# Designing a minibinder against a MoaD/ThiS family protein

An exposed phenylalanine on a β-strand marked the binding site of this target, a MoaD/ThiS family protein from the Terrabacteria group. Other aromatic side chains lay beside it, and charged residues lined the rim. All structures and binding outcomes here were computed predictions, not laboratory measurements.

Target sequence: MNVRVYATLRPIVGGKEAQLTTGAGDTFRQMIEEMITRWPELKREFFDSNGELRSNIHIFLNGRDVRYLGGLDTTIPENADVCIFPPVGGGMPR

Starting binder, 91 residues: QKTEEELKKEIILAMSVFLQIMSLLAIGIDEPDESFEYLAKQAEYHLEKIKELYKEMGKQSDDIDEDLQDMYEFALRMFQNLEKELKEKQQ

In silico complex, binder last:
């Protein structure tokens, strides 16, 4: 699947989109794990030092933040529209 | 008179608040209540602020940051989709 990324994620993935082998039927956790495997710098963008998903990162599925669906355990549907916004204006590394 | 750097900071902050509000709105969109309507007005307020800041930046420079422009276009589409969904649910 293609995942659109914004802002500081773009220099990390080398473009506006990340093309992944993860897709429909997989979880967003699997999507995130594939992304971190390909681009290890994303680990700090997605997770804090405690290993928790940063509260100000937004993973949108069809315009809805997955945090309020099933979190990272949400299943990716067919023809999913997925994008990721990093922490903007507030995300500081520890 | 705000500098281009200050305008970018304001847009980024307003975008962060807008995205947080839009995330919360996803919780209540199936049964919108008075709190939902208040948050939707707040999201609209921040979107309008982003529009005004973009307009001001355009007066000072022809070279607008592509990442910032893509974020702005996403915010516009996101809010338009919310409005469309609300109209469909209120039939």
């Amino acid at each position: 699947m293609n995942v659109r990324v914004y802002a500081t994620l773009r220099p990390i993935v080398g473009g506006k989109e990340a093309q992944l082998t993860t897709g429909a039927g997989d979880t967003f956790r699997q999507m995130i794990e594939e992304m971190i495997t390909r681009w290890p710098e994303l680990k700090r963008e997605f997770f804090d030092s405690n290993g928790e998903l940063r509260s100000n990162i937004h993973i949108f599925l069809n315009g809805r933040d997955v945090r309020y669906l099933g979190g990272l355990d949400t299943t990716i549907p067919e023809n999913a529209d997925v994008c990721i916004f990093p922490p903007v204006g507030g995300g500081m590394p520890r | 008179q705000k500098t281009e750097e200050e305008l970018k900071k304001e847009i980024i902050l307003a975008m962060s608040v807008f995205l947080q509000i839009m995330s919360l709105l996803a919780i209540g969109i199936d049964e919108p209540d008075e709190s939902f309507e208040y948050l939707a007005k707040q999201a609209e307020y921040h979107l309008e602020k982003i529009k005004e800041l973009y307009k001001e930046m355009g007066k000072q420079s022809d070279d607008i940051d592509e990442d910032l422009q893509d974020m702005y276009e996403f915010a516009l589409r996101m809010f338009q989709n919310l409005e469309k969904e609300l109209k469909e649910k209120q039939q």

That phenylalanine, target Phe85, formed a hydrophobic patch with target Phe60. The binder covered it with Leu19 from helix 1 and with Met71, Phe74 and Met78 from helix 3, while acidic residues on helix 3 paired with target Arg10, Lys16 and Arg64. Each round mutated the running best, the most favorable binder up to that point.

## The faces of helices 1 and 3

In round 1, binding with p.Ser23Ala was predicted to worsen sharply. Binder Ser23, on helix 1, had hydrogen-bonded to target His58 and Asp65, and the variant could not be placed reliably on the target. Alanine lacks the hydroxyl, so the starting design may have depended on those bonds. The mutation was dropped.

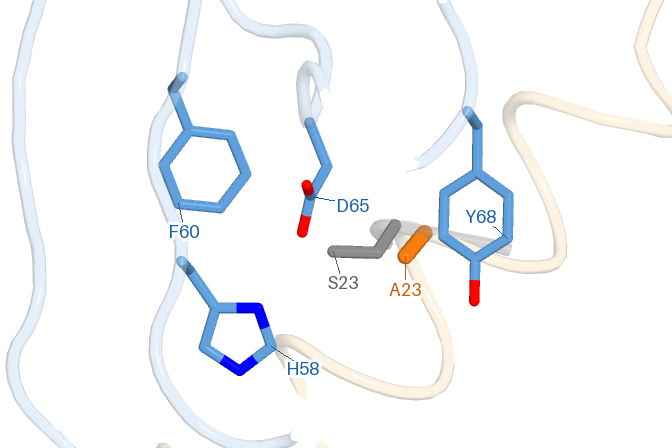
The p.Ser23Ala site, with the old side chain in gray, the new one in orange, and target His58, Phe60, Asp65 and Tyr68 in blue. The close-ups each come from a single predicted structure, whose polar contacts are dashed; a bond that most other predictions lack is treated as absent in the text.

With p.Ile12Lys and p.Asp70Ile in round 2, binding was expected to be far poorer. Binder Ile12 had rested on target Val88, and binder Asp70 had formed salt bridges with target Arg10 and Lys16. No dependable complex emerged. Either adding charge at a hydrophobic contact or removing it from a charged one could have been responsible, and neither was kept.

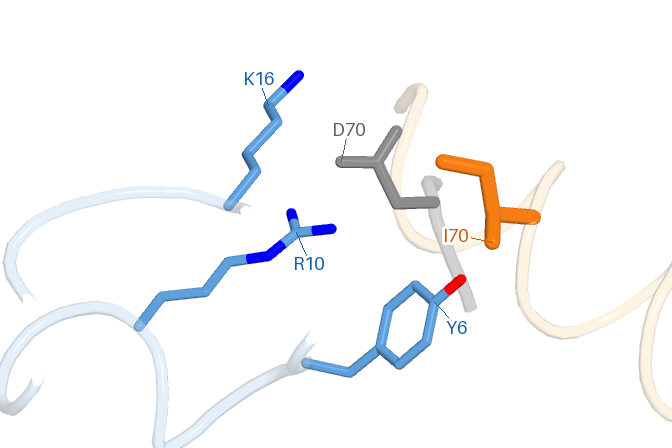
The p.Asp70Ile site beside target Tyr6, Arg10 and Lys16.

For p.Lys9Arg, p.Ile12Leu and p.Met78Leu in round 3, the predicted outcome was a gain of affinity. Binder position 9 had no lasting contact before or after, and Leu12 met target Val88 as isoleucine had. Binder Leu78 kept the contact with target Phe60 and added target Gly63. Elsewhere, binder Met15 reached target Val88 and binder Met71 reached target Tyr6, although Ser23 lost its hydrogen bond to target His58. Broader packing plausibly helped, but no single mutation could be credited. All three entered the running best.

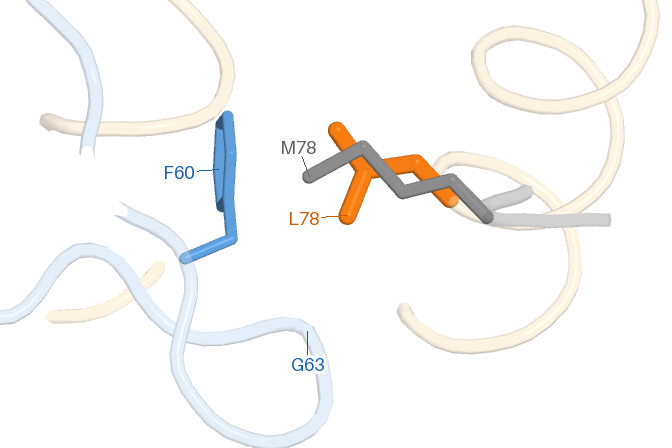
The p.Met78Leu site with target Phe60 and Gly63.

In round 4, modelled binding with p.Leu19Lys and p.Ile27Arg fell steeply. Binder Leu19 had lain against target His58, Phe60 and Phe85, and binder Ile27 against target Tyr68. The variant had no trustworthy placement and was discarded. Burying a charge without a partner is costly, which probably made these aromatic surfaces poor settings for the new side chains.

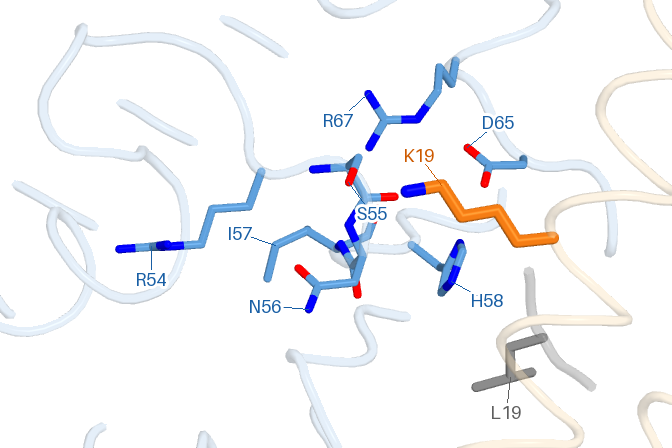
The p.Leu19Lys variant overlaid on the earlier design's pose, near target Ser55, Asn56, His58 and Asp65.

Once p.Ser16Gly was made in round 5, binding was expected to be better. Binder Ser16 had pressed against target Val88, whereas glycine only grazed it. Glycine usually destabilizes a helix, but removing the side chain may have let helix 1 sit more comfortably against this target loop. The mutation was carried forward.

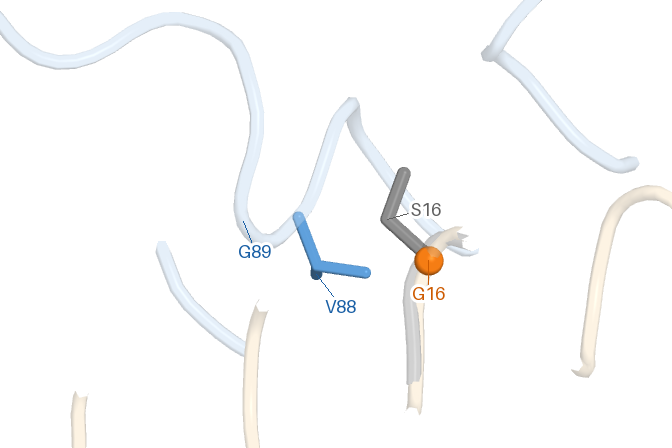
The p.Ser16Gly site opposite target Val88 and Gly89.

## The aromatic patch and its charged rim

For p.Asp67Tyr and p.Phe74Leu in round 6, the prediction was a large loss of affinity. Binder Asp67 had formed a salt bridge with target Arg10, while binder Phe74 had covered target Tyr6, Phe60, Cys83 and Phe85. The binder's position became uncertain, perhaps through the lost charge, the reduced coverage or both. The running best stood.

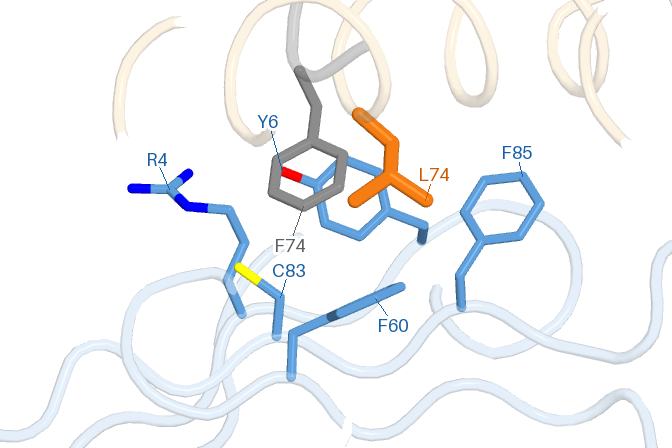
The p.Phe74Leu site among target Arg4, Tyr6, Phe60, Cys83 and Phe85.

In round 7, binding with p.Ser23Phe and p.Phe74Tyr was predicted to worsen greatly. No convincing complex formed, and the pair was rejected. A phenyl ring may have been too large where binder Ser23 had hydrogen-bonded to target Asp65, though its effect could not be separated from that of the added hydroxyl at position 74.

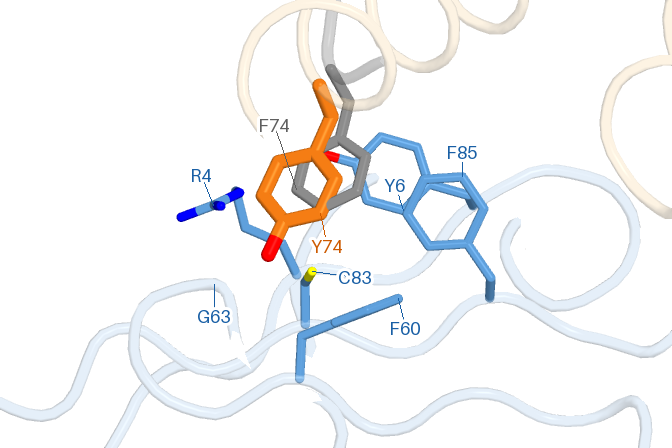
The p.Phe74Tyr site with target Arg4, Tyr6, Phe60 and Phe85.

With p.Glu66Gln and p.Leu78Ile in round 8, binding was expected to be much poorer. Binder Gln66 gave up the salt bridge to target Lys16. Binder Ile78 lost target Phe60 and only brushed target Gly63, and binder Leu24 came away from target Tyr68. Isoleucine branches closer to the backbone than leucine, so shape as well as charge may have mattered. Neither mutation was retained.

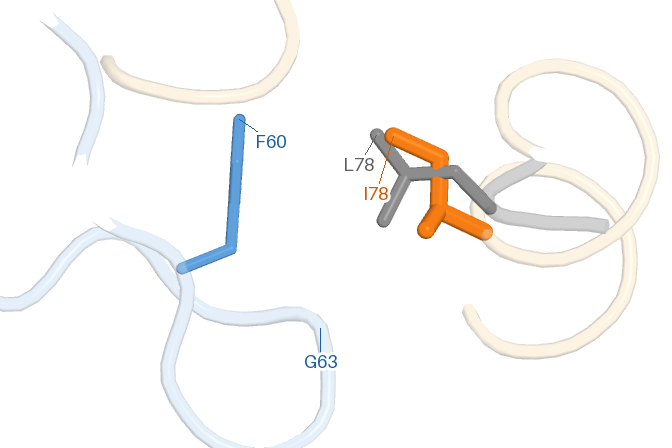
The p.Leu78Ile site beside target Phe60 and Gly63.

For p.Ala26Met in round 9, the computed outcome was a loss of affinity. Binder Ala26 had only skimmed target Arg64, Asp65 and Tyr68. Methionine settled against that arginine, but binder Asp30 lost its salt bridge to it, and binder Leu24 and Phe74 lost contact with target Tyr68 and Tyr6, respectively. The longer side chain seemed to disturb more than it added, so alanine stayed.

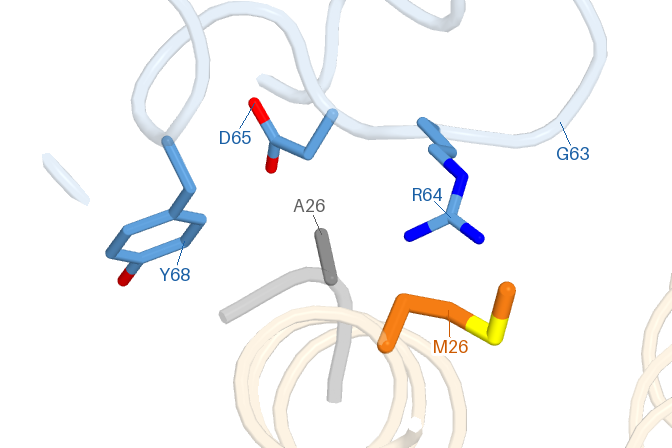
The p.Ala26Met site near target Gly63, Arg64, Asp65 and Tyr68.

In round 10, predicted binding with p.Gly16Trp and p.Met71Leu deteriorated severely. The variant lacked a reliable bound arrangement and was set aside. Tryptophan probably crowded target Val88, consistent with the earlier benefit of glycine. However, leucine may also have failed to match the reach of binder Met71 across target Tyr6, Ala7 and Phe85.

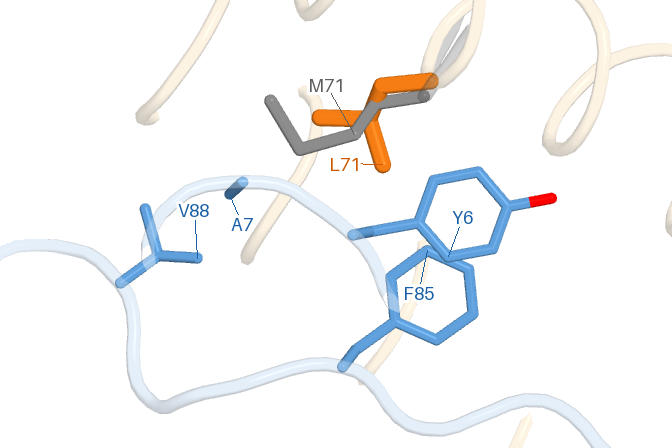
The p.Met71Leu site with target Tyr6, Ala7, Phe85 and Val88.

When p.His46Tyr and p.Phe74Glu were made in round 11, binding was expected to be better. Binder position 46, on helix 2, made no persistent target contact in either form. Binder Glu74 gave up target Phe60 but still lay against target Tyr6, Cys83 and Phe85, and it added a salt bridge to target Arg4 and a hydrogen bond to target Tyr6. Binder Met22 now covered target Phe60, and binder Asp67 hydrogen-bonded to the backbone of target Ala7.

Glutamate plausibly suited this boundary because its methylene groups could rest on the hydrophobic patch while its carboxylate reached the polar rim. Its contribution was not isolated, however, and both mutations joined the running best.

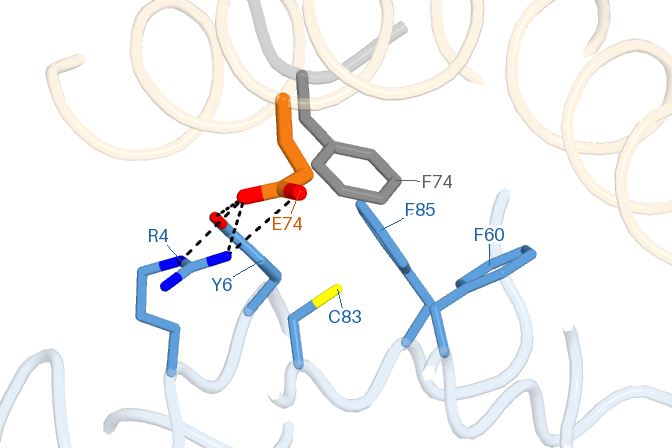
The p.Phe74Glu site among target Arg4, Tyr6, Phe60, Cys83 and Phe85.

## Helix 1 and the target loop around Asp65

For p.Gln20Pro and p.Ser23Ala in round 12, the predicted outcome was a large loss of affinity. Binder Pro20 leaned on target His58, which glutamine had scarcely reached. Binder Ala23 touched target Asp65 and Tyr68 without serine's hydrogen bond, and binder Met22 lost target Phe60. Proline cannot donate a backbone hydrogen bond and may have distorted helix 1. The pair was dropped.

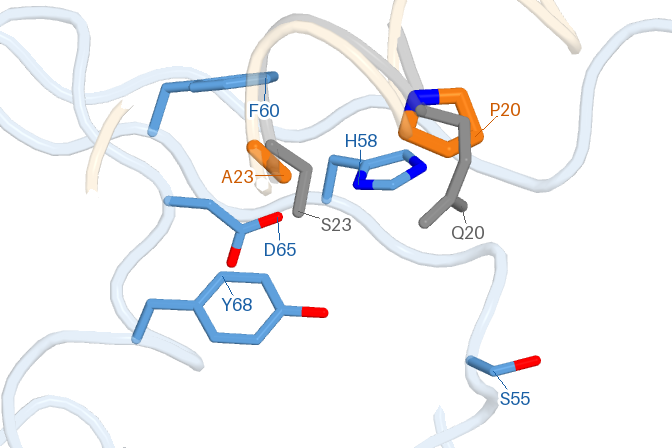
The p.Gln20Pro and p.Ser23Ala sites facing target Ser55, His58, Asp65 and Tyr68.

In round 13, binding with p.Glu6Gln, p.Leu24Ile and p.Ala26Met was predicted to worsen. Binder position 6 stayed out of steady contact, and Ile24 retained little of leucine's packing against target Tyr68. Binder Met26 lay against target Arg64 and made a backbone hydrogen bond to it, but the Asp30 salt bridge to that arginine disappeared, as did the Met22 contact with target Phe60. Those losses may have outweighed the gains, and the running best was unchanged.

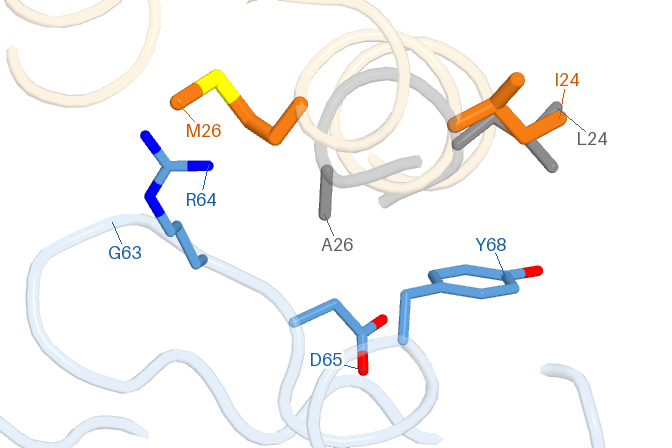
The p.Leu24Ile and p.Ala26Met sites with target Arg64, Asp65 and Tyr68.

With just p.Glu6Gln and p.Ala26Met in round 14, binding was expected to be far poorer than for the running best. Binder Met26 touched target Arg64 but lost alanine's contact with target Tyr68, and binder Met22, Leu24 and Asp30 all lost contacts. Comparison with round 13 suggested that Ile24 had softened the damage there. This variant was also discarded.

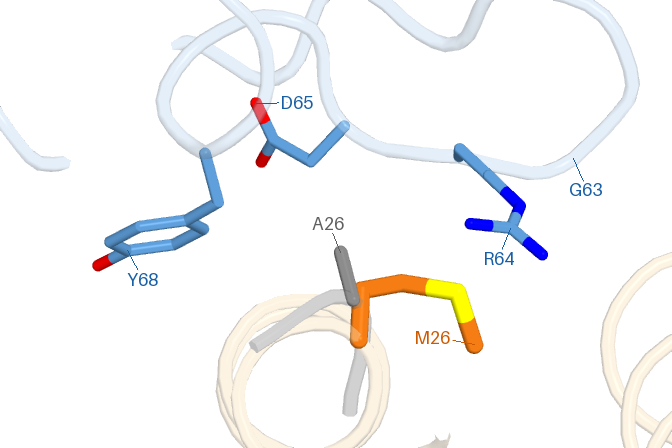
The p.Ala26Met site beside target Gly63, Arg64, Asp65 and Tyr68.

## The edges and center of the interface

For p.Glu66Asp in round 15, the prediction was essentially no change in affinity. The shorter binder side chain lost its salt bridge to target Lys16 and hardly reached either that residue or target Arg10. The bridge therefore seemed dispensable, at least while a negative charge remained nearby. The running best kept Glu66.

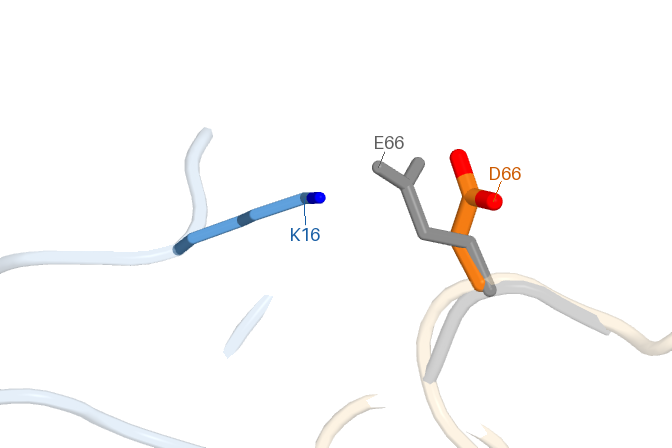
The p.Glu66Asp site with target Lys16.

In round 16, binding with p.Met22Ile and p.Ser23Ala was predicted to improve. Binder Ile22 maintained the contact with target Phe60, while Ala23 gave up the hydrogen bond and nestled against target Asp65 and Tyr68. Binder Gln20 now lay on target His58 and hydrogen-bonded to target Tyr68, and binder Leu78 reached target Phe85. Both mutations were carried forward, although some contacts were lost, including the salt bridge from binder Asp30 to target Arg64.

The same alanine had appeared in the much poorer variants of rounds 1 and 12. Its value apparently depended on its surroundings, perhaps on Ile22 or on Gln20 supplying a replacement hydrogen bond.

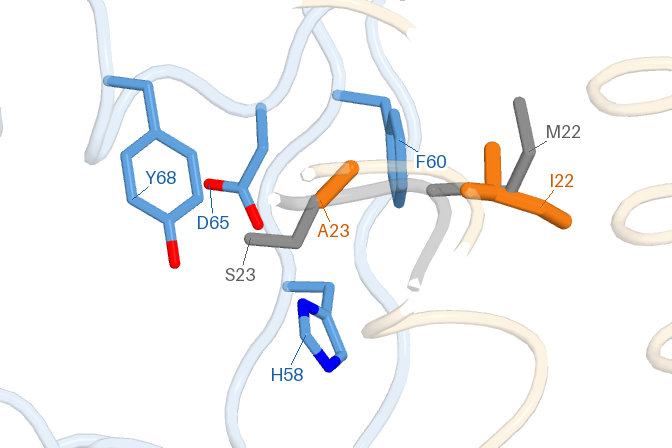
The p.Met22Ile and p.Ser23Ala sites opposite target His58, Phe60, Asp65 and Tyr68.

After p.Ala26Met, p.Asp30Glu and p.Arg77Lys in round 17, binding was expected to be poorer. Binder Met26 added a backbone hydrogen bond to target Arg64, Glu30 found no stable partner, and Lys77 left a positive charge near target Arg4. Binder Ile22 lost target Phe60, and Gln20 lost its hydrogen bond to target Tyr68, suggesting a less favorable seating of helix 1. None of the three was kept.

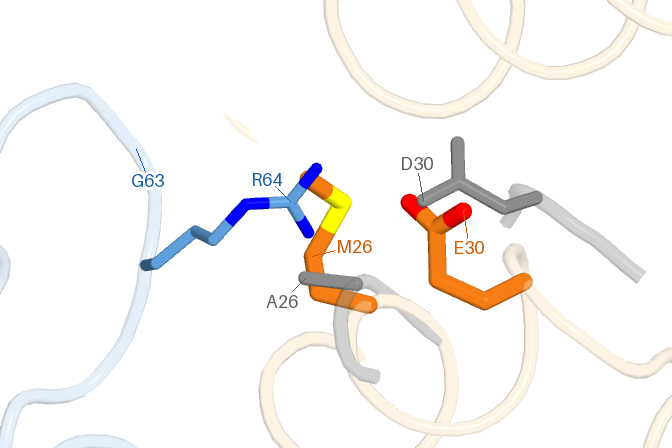
The p.Ala26Met and p.Asp30Glu sites near target Gly63 and Arg64.

For p.Ala26Met and p.Phe79Met in round 18, the computed outcome was a loss of affinity. Binder position 79 had no regular target contact with either side chain. Binder Met26 again made the backbone hydrogen bond to target Arg64, but despite gains elsewhere, binder Ile22, Leu24 and Leu78 lost target Phe60, Tyr68 and Phe85, respectively. Reduced coverage of these aromatics was a plausible cause, and the running best stood.

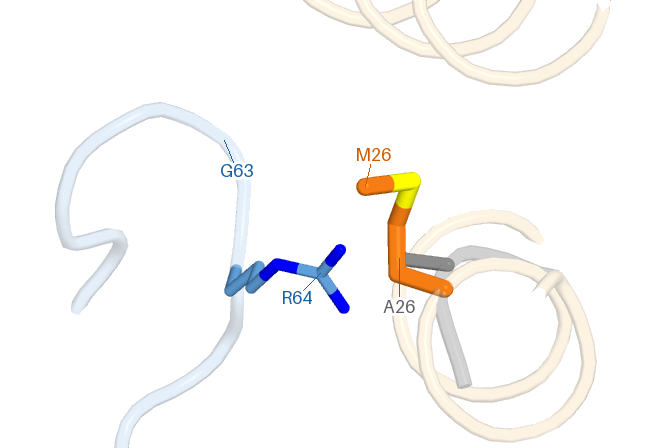
The p.Ala26Met site with target Gly63 and Arg64.

In round 19, modelled binding with p.Ala75Trp worsened drastically. Binder Ala75 had sat just within reach of target Phe85, and the variant had no credible placement. The light contact probably did not mean there was room for an indole ring. Alanine was retained.

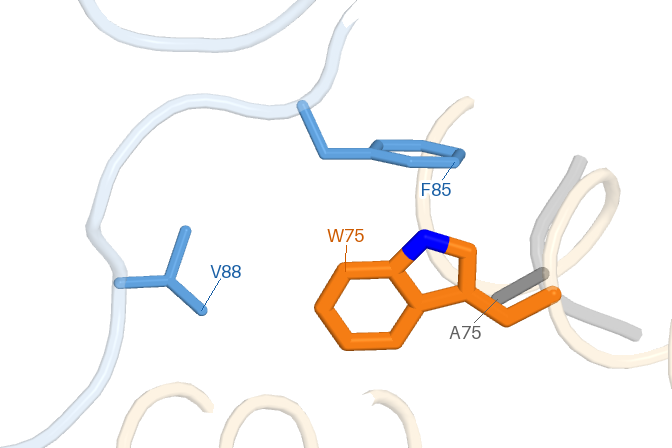
The p.Ala75Trp site beside target Phe85 and Val88.

## What this target wanted from a binder

The best design overall came from round 16 and was predicted to bind far better than the start, with a confidently modelled interface. It carried p.Lys9Arg, p.Ile12Leu, p.Ser16Gly, p.Met22Ile, p.Ser23Ala, p.His46Tyr, p.Phe74Glu and p.Met78Leu.

Final binder: QKTEEELKREILLAMGVFLQIIALLAIGIDEPDESFEYLAKQAEYYLEKIKELYKEMGKQSDDIDEDLQDMYEEALRLFQNLEKELKEKQQ

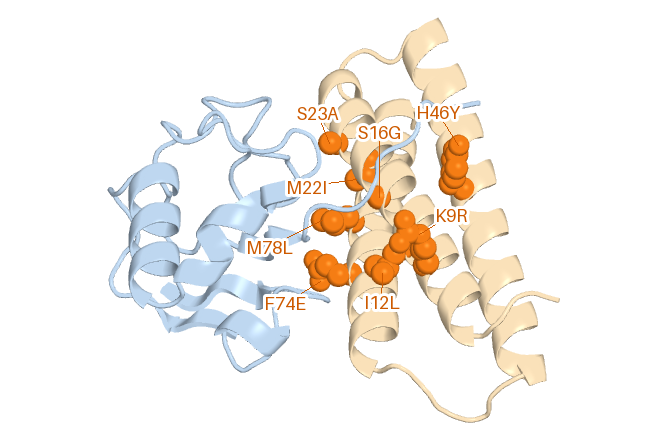
The final complex, with the target in pale blue, the binder in pale orange, and side chains that differ from the start as orange spheres.

The predictions favored a hydrophobic center, with binder Leu19, Ile22, Met71 and Leu78 covering target Phe60 and Phe85. On the flanks, binder Leu12 met target Val88, and binder Leu24 and Ile27 met target Tyr68, to which binder Gln20 hydrogen-bonded.

Around that center, the favored design set acids against the target's basic rim: binder Asp67 and Asp70 at target Arg10, Asp70 also at target Lys16, Glu74 at target Arg4, and Glu85 at target Arg64. Where the surfaces approached closely, the predictions preferred small binder residues, namely glycine at 16 and alanine at 26 and 75. Position 23 took serine or alanine, depending on its neighbors.

The clearest things to avoid were methionine at binder position 26 and tryptophan at 75, each of which lowered predicted affinity alone. Positive charges at 12, 19 and 27, large rings at 16 and 23, proline at 20, isoleucine at 78 and loss of the acids at 67 and 70 were also disfavored, though only in combination with other mutations.